User: What can a binder hold on to around the target's E165? The target is the Ppx/GppA phosphatase domain-containing protein from Betaproteobacteria bacterium UKL13-2, and the binder is a 93-residue minibinder.
Target sequence: MLPAGVNSYSTGLSCLHGFYLGVACRESHLNERLAEIPVDILKQTTTRSDEYLYLQIEALQSFWKGAADTPQRVIEAMKATDPEVIKVGTVDAALNIAVPEIDLLFRLLENDSVAFNESLIKALERHKKHSSKENLKNDPRGFIAVGILGLVSIAYERGMTIEVESDYIPKYIFQGDFLK
Starting binder sequence: MKFKIKFNIDFEEFEKALDNYDDFDKVKKYLKNYKDDENKEYIKELIEVVEFQKKAARLLYELMKLPEEYRKKGMSPEELKKLLRKAYKKFKK

Predicted complex (target, then binder):
């Protein structure tokens, strides 16, 4: 049980970031295992986060399994980022981190390279805006846009041309050059 | 034409941030003490995710830093790829 009143970490975030890191590092066996963890367990094991986090995880799990309900889950996750329903985290994180990641996942489902690359530019600009804030600039999670990197790695492995260069999403990683 | 989003990585600051980031260890310790016999396999999976995150964060740091050293030292693309693969093999052990 997490300590009351001092809890700043989340098993939901661990699952989400672990999923993205699994993709980026090409550790697909981890992605298969994470796709099977019920979000109810994530809600129980830590202080409950805003609902969009769990919907985002479910969309990624559905996406990984190739389930037909994936587009619906992406839409539900996006609806849950409405600032009026954000109670636990910041609206800034929802709009600048979660929304761009959910949008990129949707563009992957569309298999639309032009739309994906346009959304990628926006996502990286939002990541930079968020991570450059004084209270966040020393957080290791801001040096690499792990969610964007995971989604770009998927797009790349599916044959999509990535037309954006950024230090936040290192080419040698999303191209899998460490395996070649 | 490619688009570029600039962020000049300060690798010393990145490494310091990673070295000072103890949330992985704290979450792992919490989960090891979390008693839920019904869901203990999922708790085990979450502990493994956290252990993976810590190792993966360091791997990504190394994979980003090596190309910078390539640029400064004139290392060949073949030498760089060899070092990237070596870092990955070390991560896998």
């Amino acid at each position: 049980m997490l300590p009351a009143g001092v809890n700043s970490y989340s098993t939901g975030l661990s699952c989400l970031h672990g999923f993205y890191l699994g993709v980026a590092c090409r550790e697909s066996h981890l992605n298969e295992r994470l796709a099977e963890i019920p979000v109810d367990i994530l809600k129980q094991t830590t202080t409950r986060s805003d609902e969009y986090l769990y919907l985002q995880i479910e969309a990624l799990q559905s996406f990984w399994k190739g389930a037909a309900d994936t587009p619906q889950r992406v839409i539900e996750a996006m609806k849950a980022t409405d600032p009026e329903v954000i109670k636990v985290g910041t609206v800034d994180a929802a709009l600048n981190i979660a929304v761009p990641e959910i949008d990129l996942l949707f563009r992957l489902l569309e298999n639309d390279s032009v739309a994906f690359n346009e959304s990628l530019i926006k996502a990286l600009e939002r990541h930079k805006k968020h991570s450059s804030k004084e209270n966040l600039k020393n957080d290791p999670r801001g040096f690499i846009a792990v969610g964007i990197l995971g989604l770009v790695s998927i797009a790349y492995e599916r044959g999509m041309t990535i037309e954006v260069e950024s230090d936040y999403i290192p080419k040698y990683i999303f191209q899998g050059d460490f395996l070649k | 034409m490619k688009f570029k989003i600039k962020f000049n990585i300060d690798f010393e600051e990145f490494e310091k941030a990673l070295d000072n980031y103890d949330d992985f260890d704290k979450v792992k310790k919490y989960l090891k003490n979390y008693k839920d016999d019904e869901n203990k396999e999922y708790i085990k999976e979450l502990i493994e995710v956290v252990e993976f995150q810590k190792k993966a964060a360091r791997l990504l740091y190394e994979l980003m830093k090596l190309p910078e050293e390539y640029r400064k030292k004139g290392m060949s693309p073949e030498e760089l790829k060899k070092l990237l693969r070596k870092a990955y093999k070390k991560f896998k052990k």

Reply: In the starting model, binder F3 and I5 pair backbone to backbone with the target's E165, and binder K2 forms a salt bridge with it. The binder's helices cover much of the rest of the site, with helix 3 reaching from the target's R33 to its I173. These structures and binding effects are all computed, not measured, so experiments could disagree.

User: Take A17D + R85Q, on helices 1 and 4. Does this mutant bind the target less well than the running best, which for now is the starting design?

Reply: Yes, much less well, by prediction, so the starting design stays the running best. A17 packs against the target's P140, and D17 still does, but binder L18 loses its contact there. Q85 actually gains contact with the target's F178 and K180. The charge D17 brings to a nonpolar spot is a plausible cause, though the two swaps are only tested together.

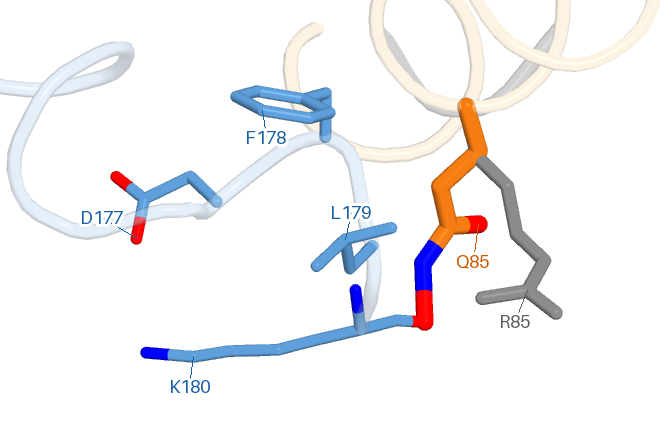
Close-up of R85Q, old side chain gray and new one orange, with the target's D177, F178, L179 and K180 in blue. In every panel, a dashed line is a polar contact in that particular model; the text counts only contacts that most of the models share.

User: Does V27L, on helix 2, make this binder a better binder?

Reply: Yes, it is predicted to, and V27L is carried forward in the new running best. V27 packs on the target's Y9, while L27 packs on both Y9 and T11. Nearby, binder Y30 also reaches the target's T46, and binder Q53 gains a hydrogen bond to S14. Leucine's extra nonpolar bulk probably suits this spot.

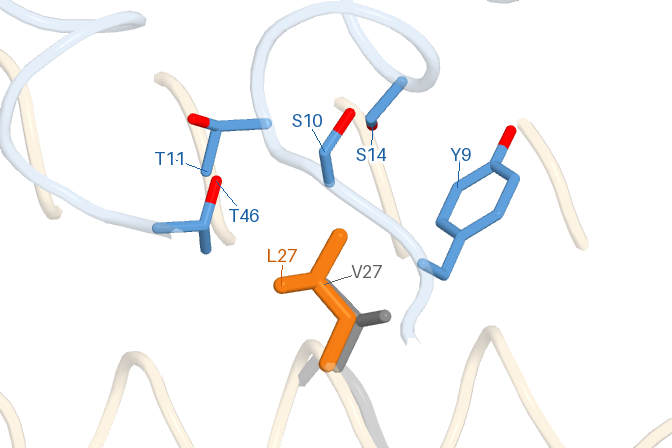
Close-up of V27L with the target's Y9, S10, T11, S14 and T46.

User: What happens to binding of the target when the binder carries K6E + F7Y, in the loop after strand 1?

Reply: Binding probably stays level, and the running best is unchanged. E6 keeps the hydrogen bond that residue 6 makes through its backbone to the target's K128. Y7 still packs on the target's F143 and Y168 and now on D167, although its backbone hydrogen bond to D167 goes. Tyrosine keeps the aromatic ring, which may be why little changes.

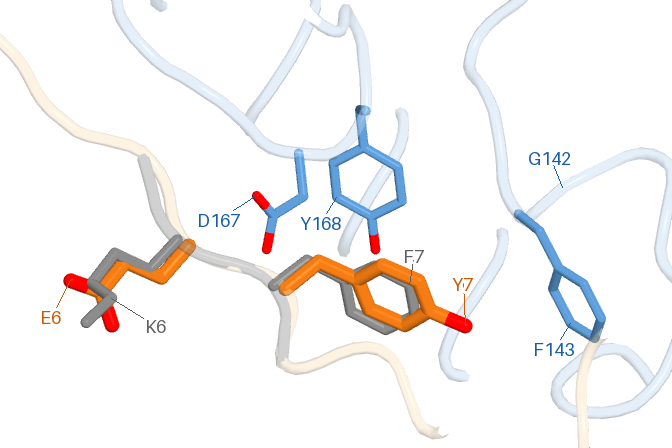
Close-up of K6E and F7Y with the target's G142, F143, D167 and Y168.

User: Is binding to the target diminished in the F3Q mutant, altered on strand 1?

Reply: No, the prediction is that it is undiminished, with no change of running best. Q3 still packs on the target's I121 and keeps the backbone pairing with E163 and E165. That suggests the pairing matters more here than an aromatic side chain.

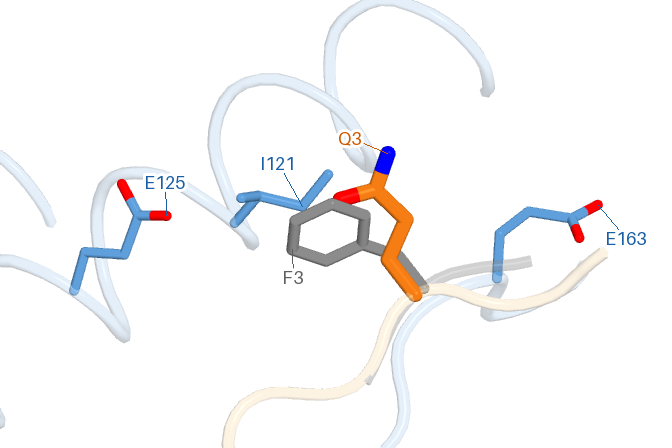
Close-up of F3Q with the target's I121, E125 and E163.

User: Would Q53Y + R71V, both on helix 3, hurt how this binder sticks to the target?

Reply: Yes, it's predicted to hurt badly, so neither swap is kept. Q53 hydrogen-bonds to the target's Y9 and S14 and packs on S14, G18 and L21. Y53 hydrogen-bonds to H17 instead and loses G18. R71 only grazes the target's Y172, and V71 has no lasting contact. Tyrosine may simply be too large here, but the pair leaves each swap's share unknown.

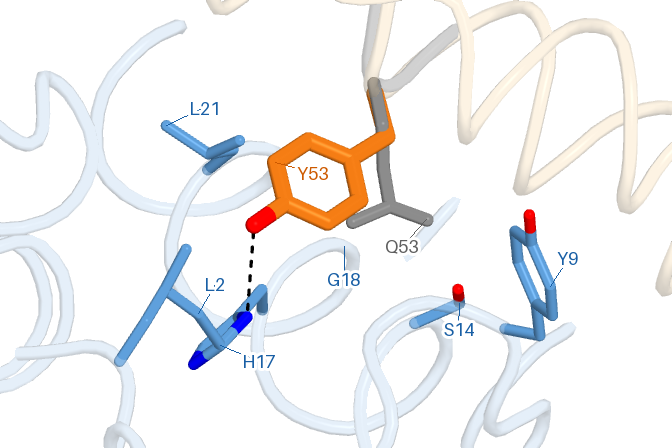
Close-up of Q53Y with the target's L2, Y9, S14, H17, G18 and L21.

User: Does the N8T + E45N mutant, changed in a loop and on helix 3, bind the target less well than the running best?

Reply: Yes, less well, by prediction, and the running best stands. E45 packs on the target's R33 and forms a salt bridge with it; N45 still packs there but has no charge to pair. N8 makes only a glancing contact with the target's D167, which T8 loses. Giving up the charge pairing with nothing in return may explain the drop, though N8T could contribute.

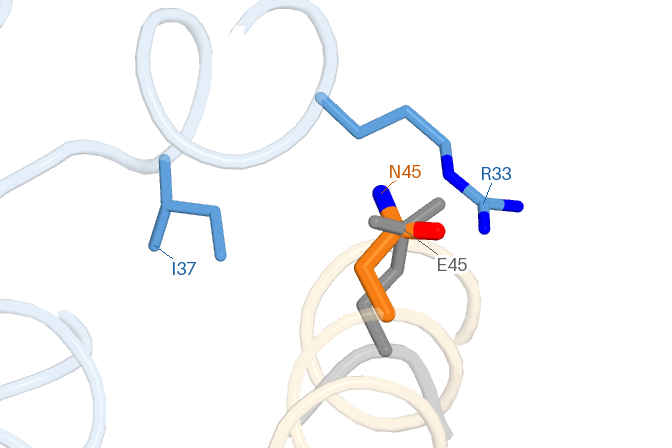
Close-up of E45N with the target's R33 and I37.

User: Does F24S, on helix 2, make this binder a better binder?

Reply: No, a far worse one, according to the prediction, so F24 remains. F24 packs on the target's Y9, and S24 reaches nothing. Binder Y30 and Y34 gain hydrogen bonds to the target's Q44, but these don't rescue the mutant. Small, polar serine probably can't replace the nonpolar aromatic ring.

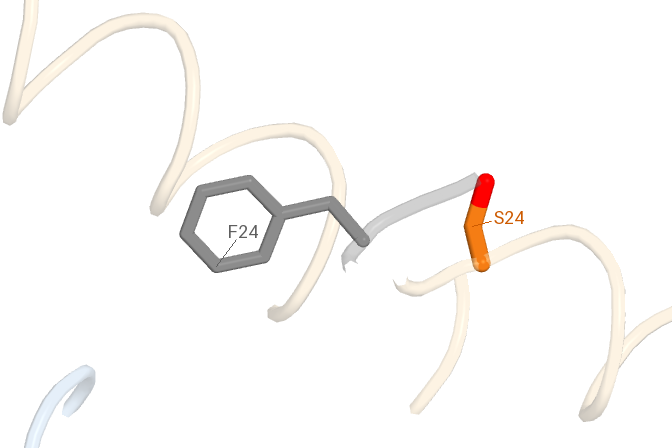
Close-up of F24S, with the old binder laid onto the new pose and no target residue close enough to be drawn.

User: What happens to binding of the target when the binder carries L60D + L63G, on helix 3?

Reply: Binding probably deteriorates sharply, and the running best keeps both leucines. L60 packs on the target's L21, I144 and I173, but D60 holds only I144. L63 packs on I173 and F178, while G63 has at most slight contact with P170 and I173. The likely problem is a charge and an absent side chain where two nonpolar ones sat, though the pair can't say which matters more.

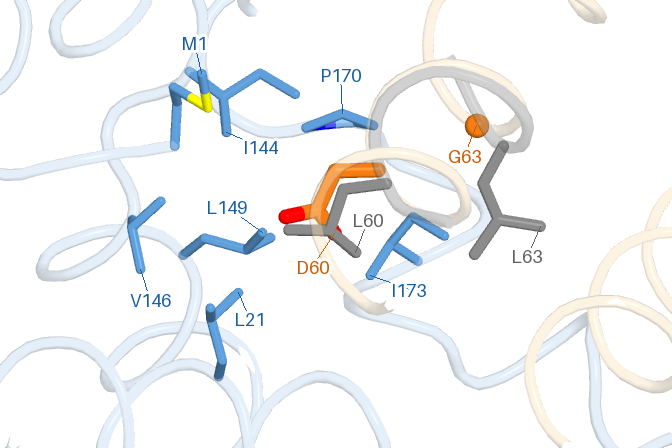
Close-up of L60D and L63G with the target's M1, L21, I144, V146, L149, P170 and I173.

User: Is binding to the target diminished in the L60E mutant, with that one swap alone?

Reply: Yes, it is predicted to be greatly diminished, so L60 stays. E60 keeps the target's I144 but loses L21 and I173. Binder D23 picks up a hydrogen bond to the target's S8, without making up the difference. As a single swap, this shows that changing L60 can be costly by itself, probably because a charge sits poorly among nonpolar residues.

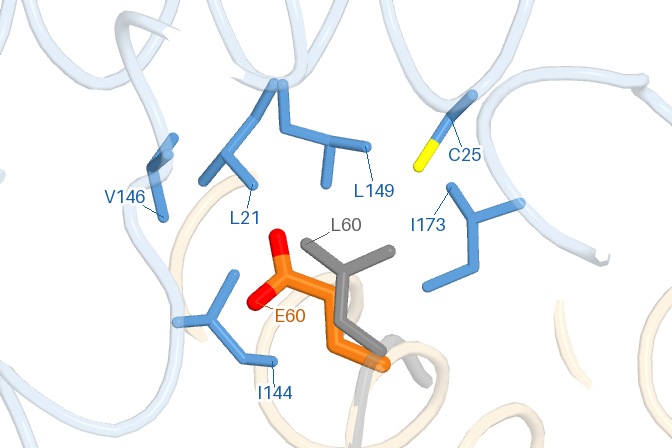
Close-up of L60E with the target's L21, C25, I144, V146, L149 and I173.

User: Would E48A, also on helix 3, hurt how this binder sticks to the target?

Reply: No, likely no real effect, and the running best is unchanged. E48 forms a salt bridge with the target's R33, and A48 hardly reaches it. Binder E45 is still there to pair with R33, which may be why the loss goes unnoticed.

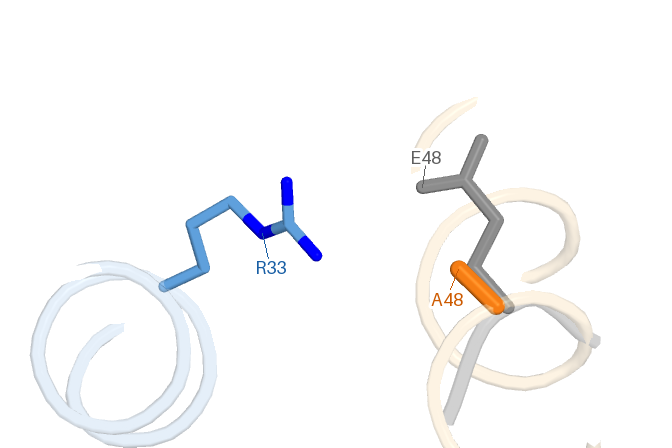
Close-up of E48A with the target's R33.

User: Does the Y42K mutant, at the start of helix 3, bind the target less well than the running best?

Reply: No, just as well, by prediction, so Y42 stays in the running best. Y42 packs on the target's I37, P38 and I41, while K42 keeps only P38. Elsewhere, binder K2 regains its salt bridge with the target's E165, which might offset the loss, though the contacts don't settle it.

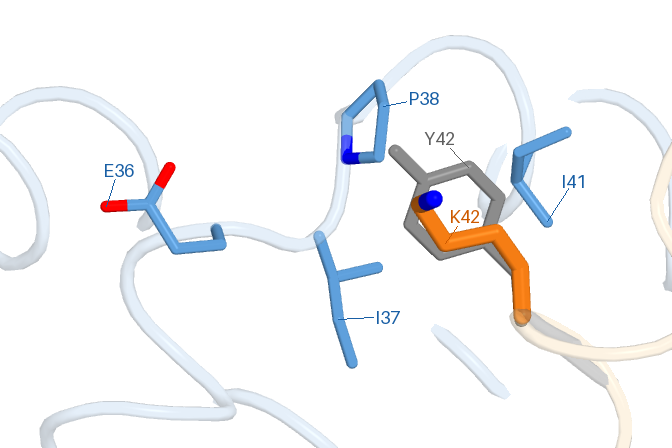
Close-up of Y42K with the target's E36, I37, P38 and I41.

User: Does F3W + L31Q, on strand 1 and helix 2, make this binder a better binder?

Reply: No, the prediction is a far worse one, and neither swap is kept. W3 packs on the target's I121, L124 and V164, but the backbone pairing with E163 and E165 is gone. L31 packs on the target's T11, whereas Q31 has no steady contact. Losing the strand pairing is a plausible cause, but L31Q may share the blame.

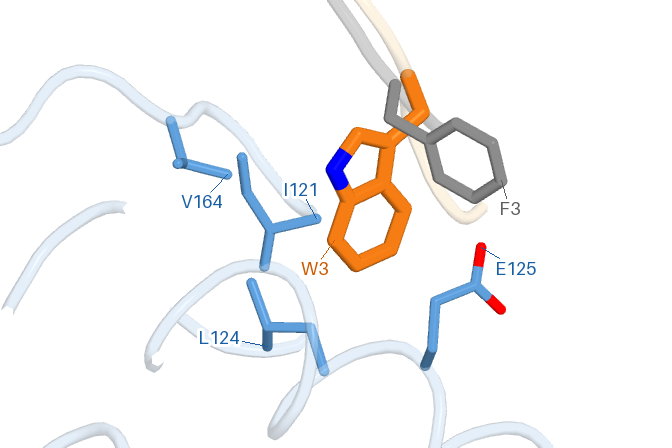
Close-up of F3W, with the old binder laid onto the new pose and the target's I121, L124, E125 and V164.

User: What happens to binding of the target when the binder carries L80M, on helix 4?

Reply: Binding probably stays level, leaving the running best as it was. L80 packs on the target's Y172, and M80 loses that steady contact. The contacts don't show why this costs nothing, though methionine does keep the position nonpolar.

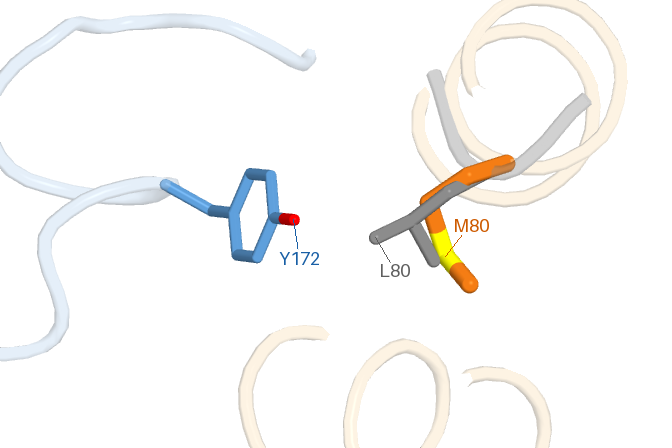
Close-up of L80M with the target's Y172.

User: Is binding to the target diminished in the Y42V + K81N mutant, altered on helices 3 and 4?

Reply: Yes, it is predicted to be diminished, so the running best holds. V42 keeps the target's P38 and I41 but loses I37. Neither K81 nor N81 has a steady contact. K42 kept even fewer contacts and stayed level, so lost packing at 42 is not a sufficient explanation, and the cause remains open.

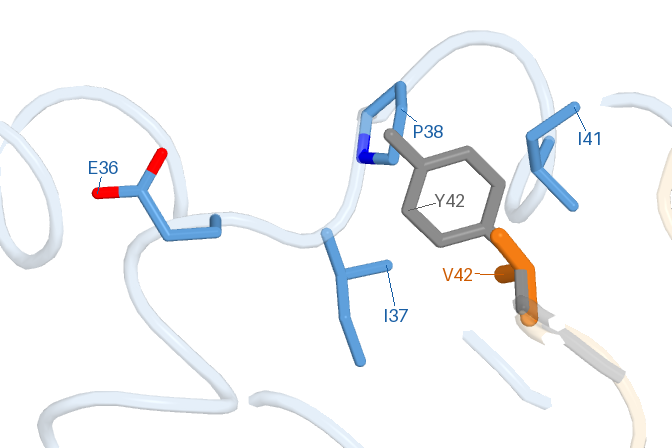
Close-up of Y42V with the target's E36, I37, P38 and I41.

User: Would L80K, on helix 4, hurt how this binder sticks to the target?

Reply: Yes, it's predicted to hurt badly, and L80 stays. K80 loses the target's Y172, but so did M80, which stayed level. The difference is more likely lysine's charge in a position that favors a nonpolar side chain. Contacts farther away also go, including binder I9 with the target's D167.

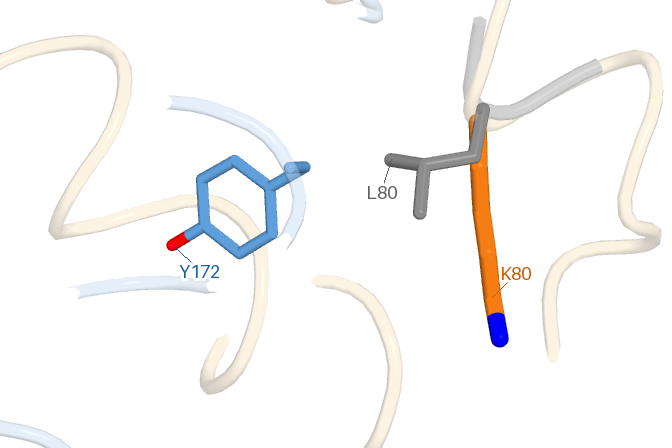
Close-up of L80K with the target's Y172.

User: Does the E45F + P67I mutant, changed twice on helix 3, bind the target less well than the running best?

Reply: No, it is predicted to bind better, and both swaps join V27L in the new running best. E45 has its salt bridge with the target's R33; F45 gives that up but packs on L30, R33, L34 and I37. P67 packs on the target's Y172, and I67 adds P170 and I173. Binder R71 also gains a salt bridge with D167. More nonpolar contact probably helps, but this mutant doesn't divide the credit.

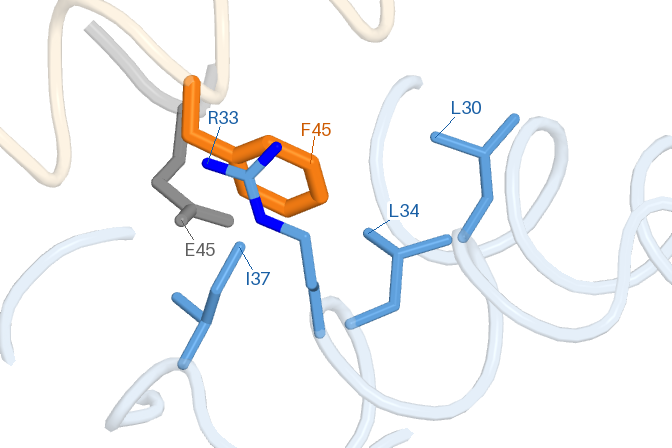
Close-up of E45F with the target's L30, R33, L34 and I37.

User: Does F45E, which undoes one of those swaps while I67 stays, make this binder a better binder?

Reply: No, a worse one, by prediction, so F45 remains in the running best. E45 recovers the salt bridge with the target's R33 but loses L30, L34 and I37. This isolates F45 as a contributor: its nonpolar contacts seem worth more than the salt bridge.

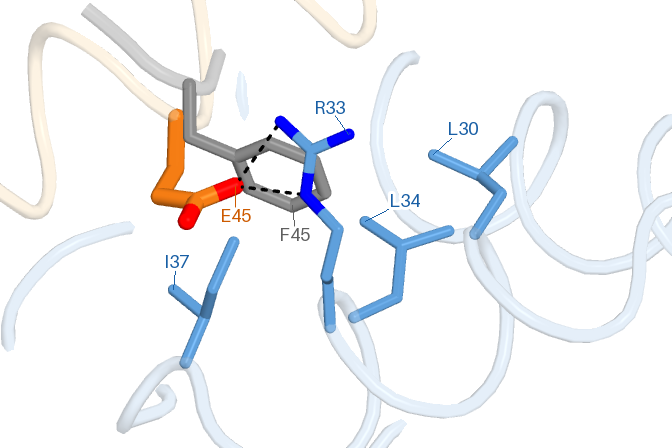
Close-up of F45E with the target's L30, R33, L34 and I37.

User: What happens to binding of the target when the binder carries Q53E, on helix 3?

Reply: Binding probably stays level, and the running best keeps Q53. E53 retains the hydrogen bond to the target's S14 and the packing on S14, G18 and L21, and adds contacts with Y9. Keeping a polar side chain of similar size may explain the small effect.

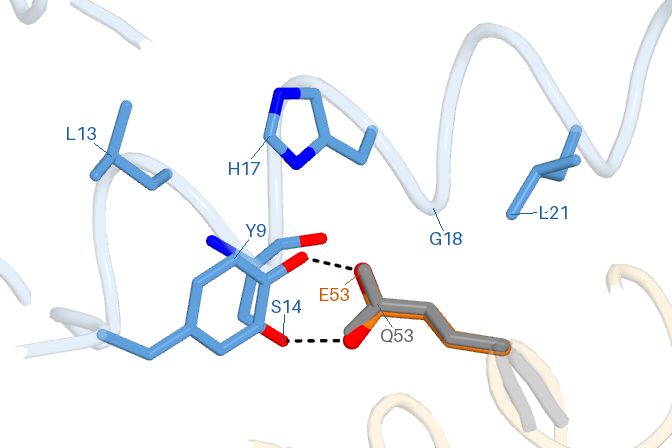
Close-up of Q53E with the target's Y9, L13, S14, H17, G18 and L21.

User: Which design comes out best overall?

Reply: The one carrying V27L, E45F and P67I, which is predicted to bind better than the starting design.
Final binder sequence: MKFKIKFNIDFEEFEKALDNYDDFDKLKKYLKNYKDDENKEYIKFLIEVVEFQKKAARLLYELMKLIEEYRKKGMSPEELKKLLRKAYKKFKK

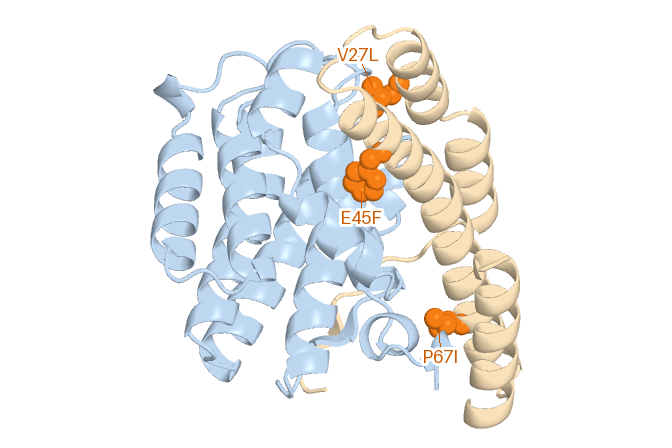
The whole final complex, target pale blue and binder pale orange, with the side chains that differ from the start as orange spheres.

User: So what does this target want from a binder?

Reply: The predictions favor nonpolar side chains along the helices. Position 60 calls for leucine against the target's L21, I144 and I173, and position 80 accepts leucine or methionine but not lysine. Phenylalanine suits position 24 near the target's Y9, leucine suits 27, and phenylalanine suits 45 among L30, L34 and I37. I67 comes with the improved design, but its own share is untested.

On strand 1, the backbone pairing with the target's E163 and E165 looks worth protecting; glutamine at position 3 keeps it. Position 53 accepts glutamine or glutamate, while tyrosine there is suspect, having failed alongside R71V. Positions 6 and 7 tolerated their joint change. E48 looked dispensable while E45 was present, but that is untested with F45. Position 42 remains unclear.

Above all, avoid putting charge at positions 60 and 80, and be wary of it at 17, where the evidence comes from a paired change. A salt bridge with the target's R33 is useful, but the predictions favor nonpolar packing beside it at position 45.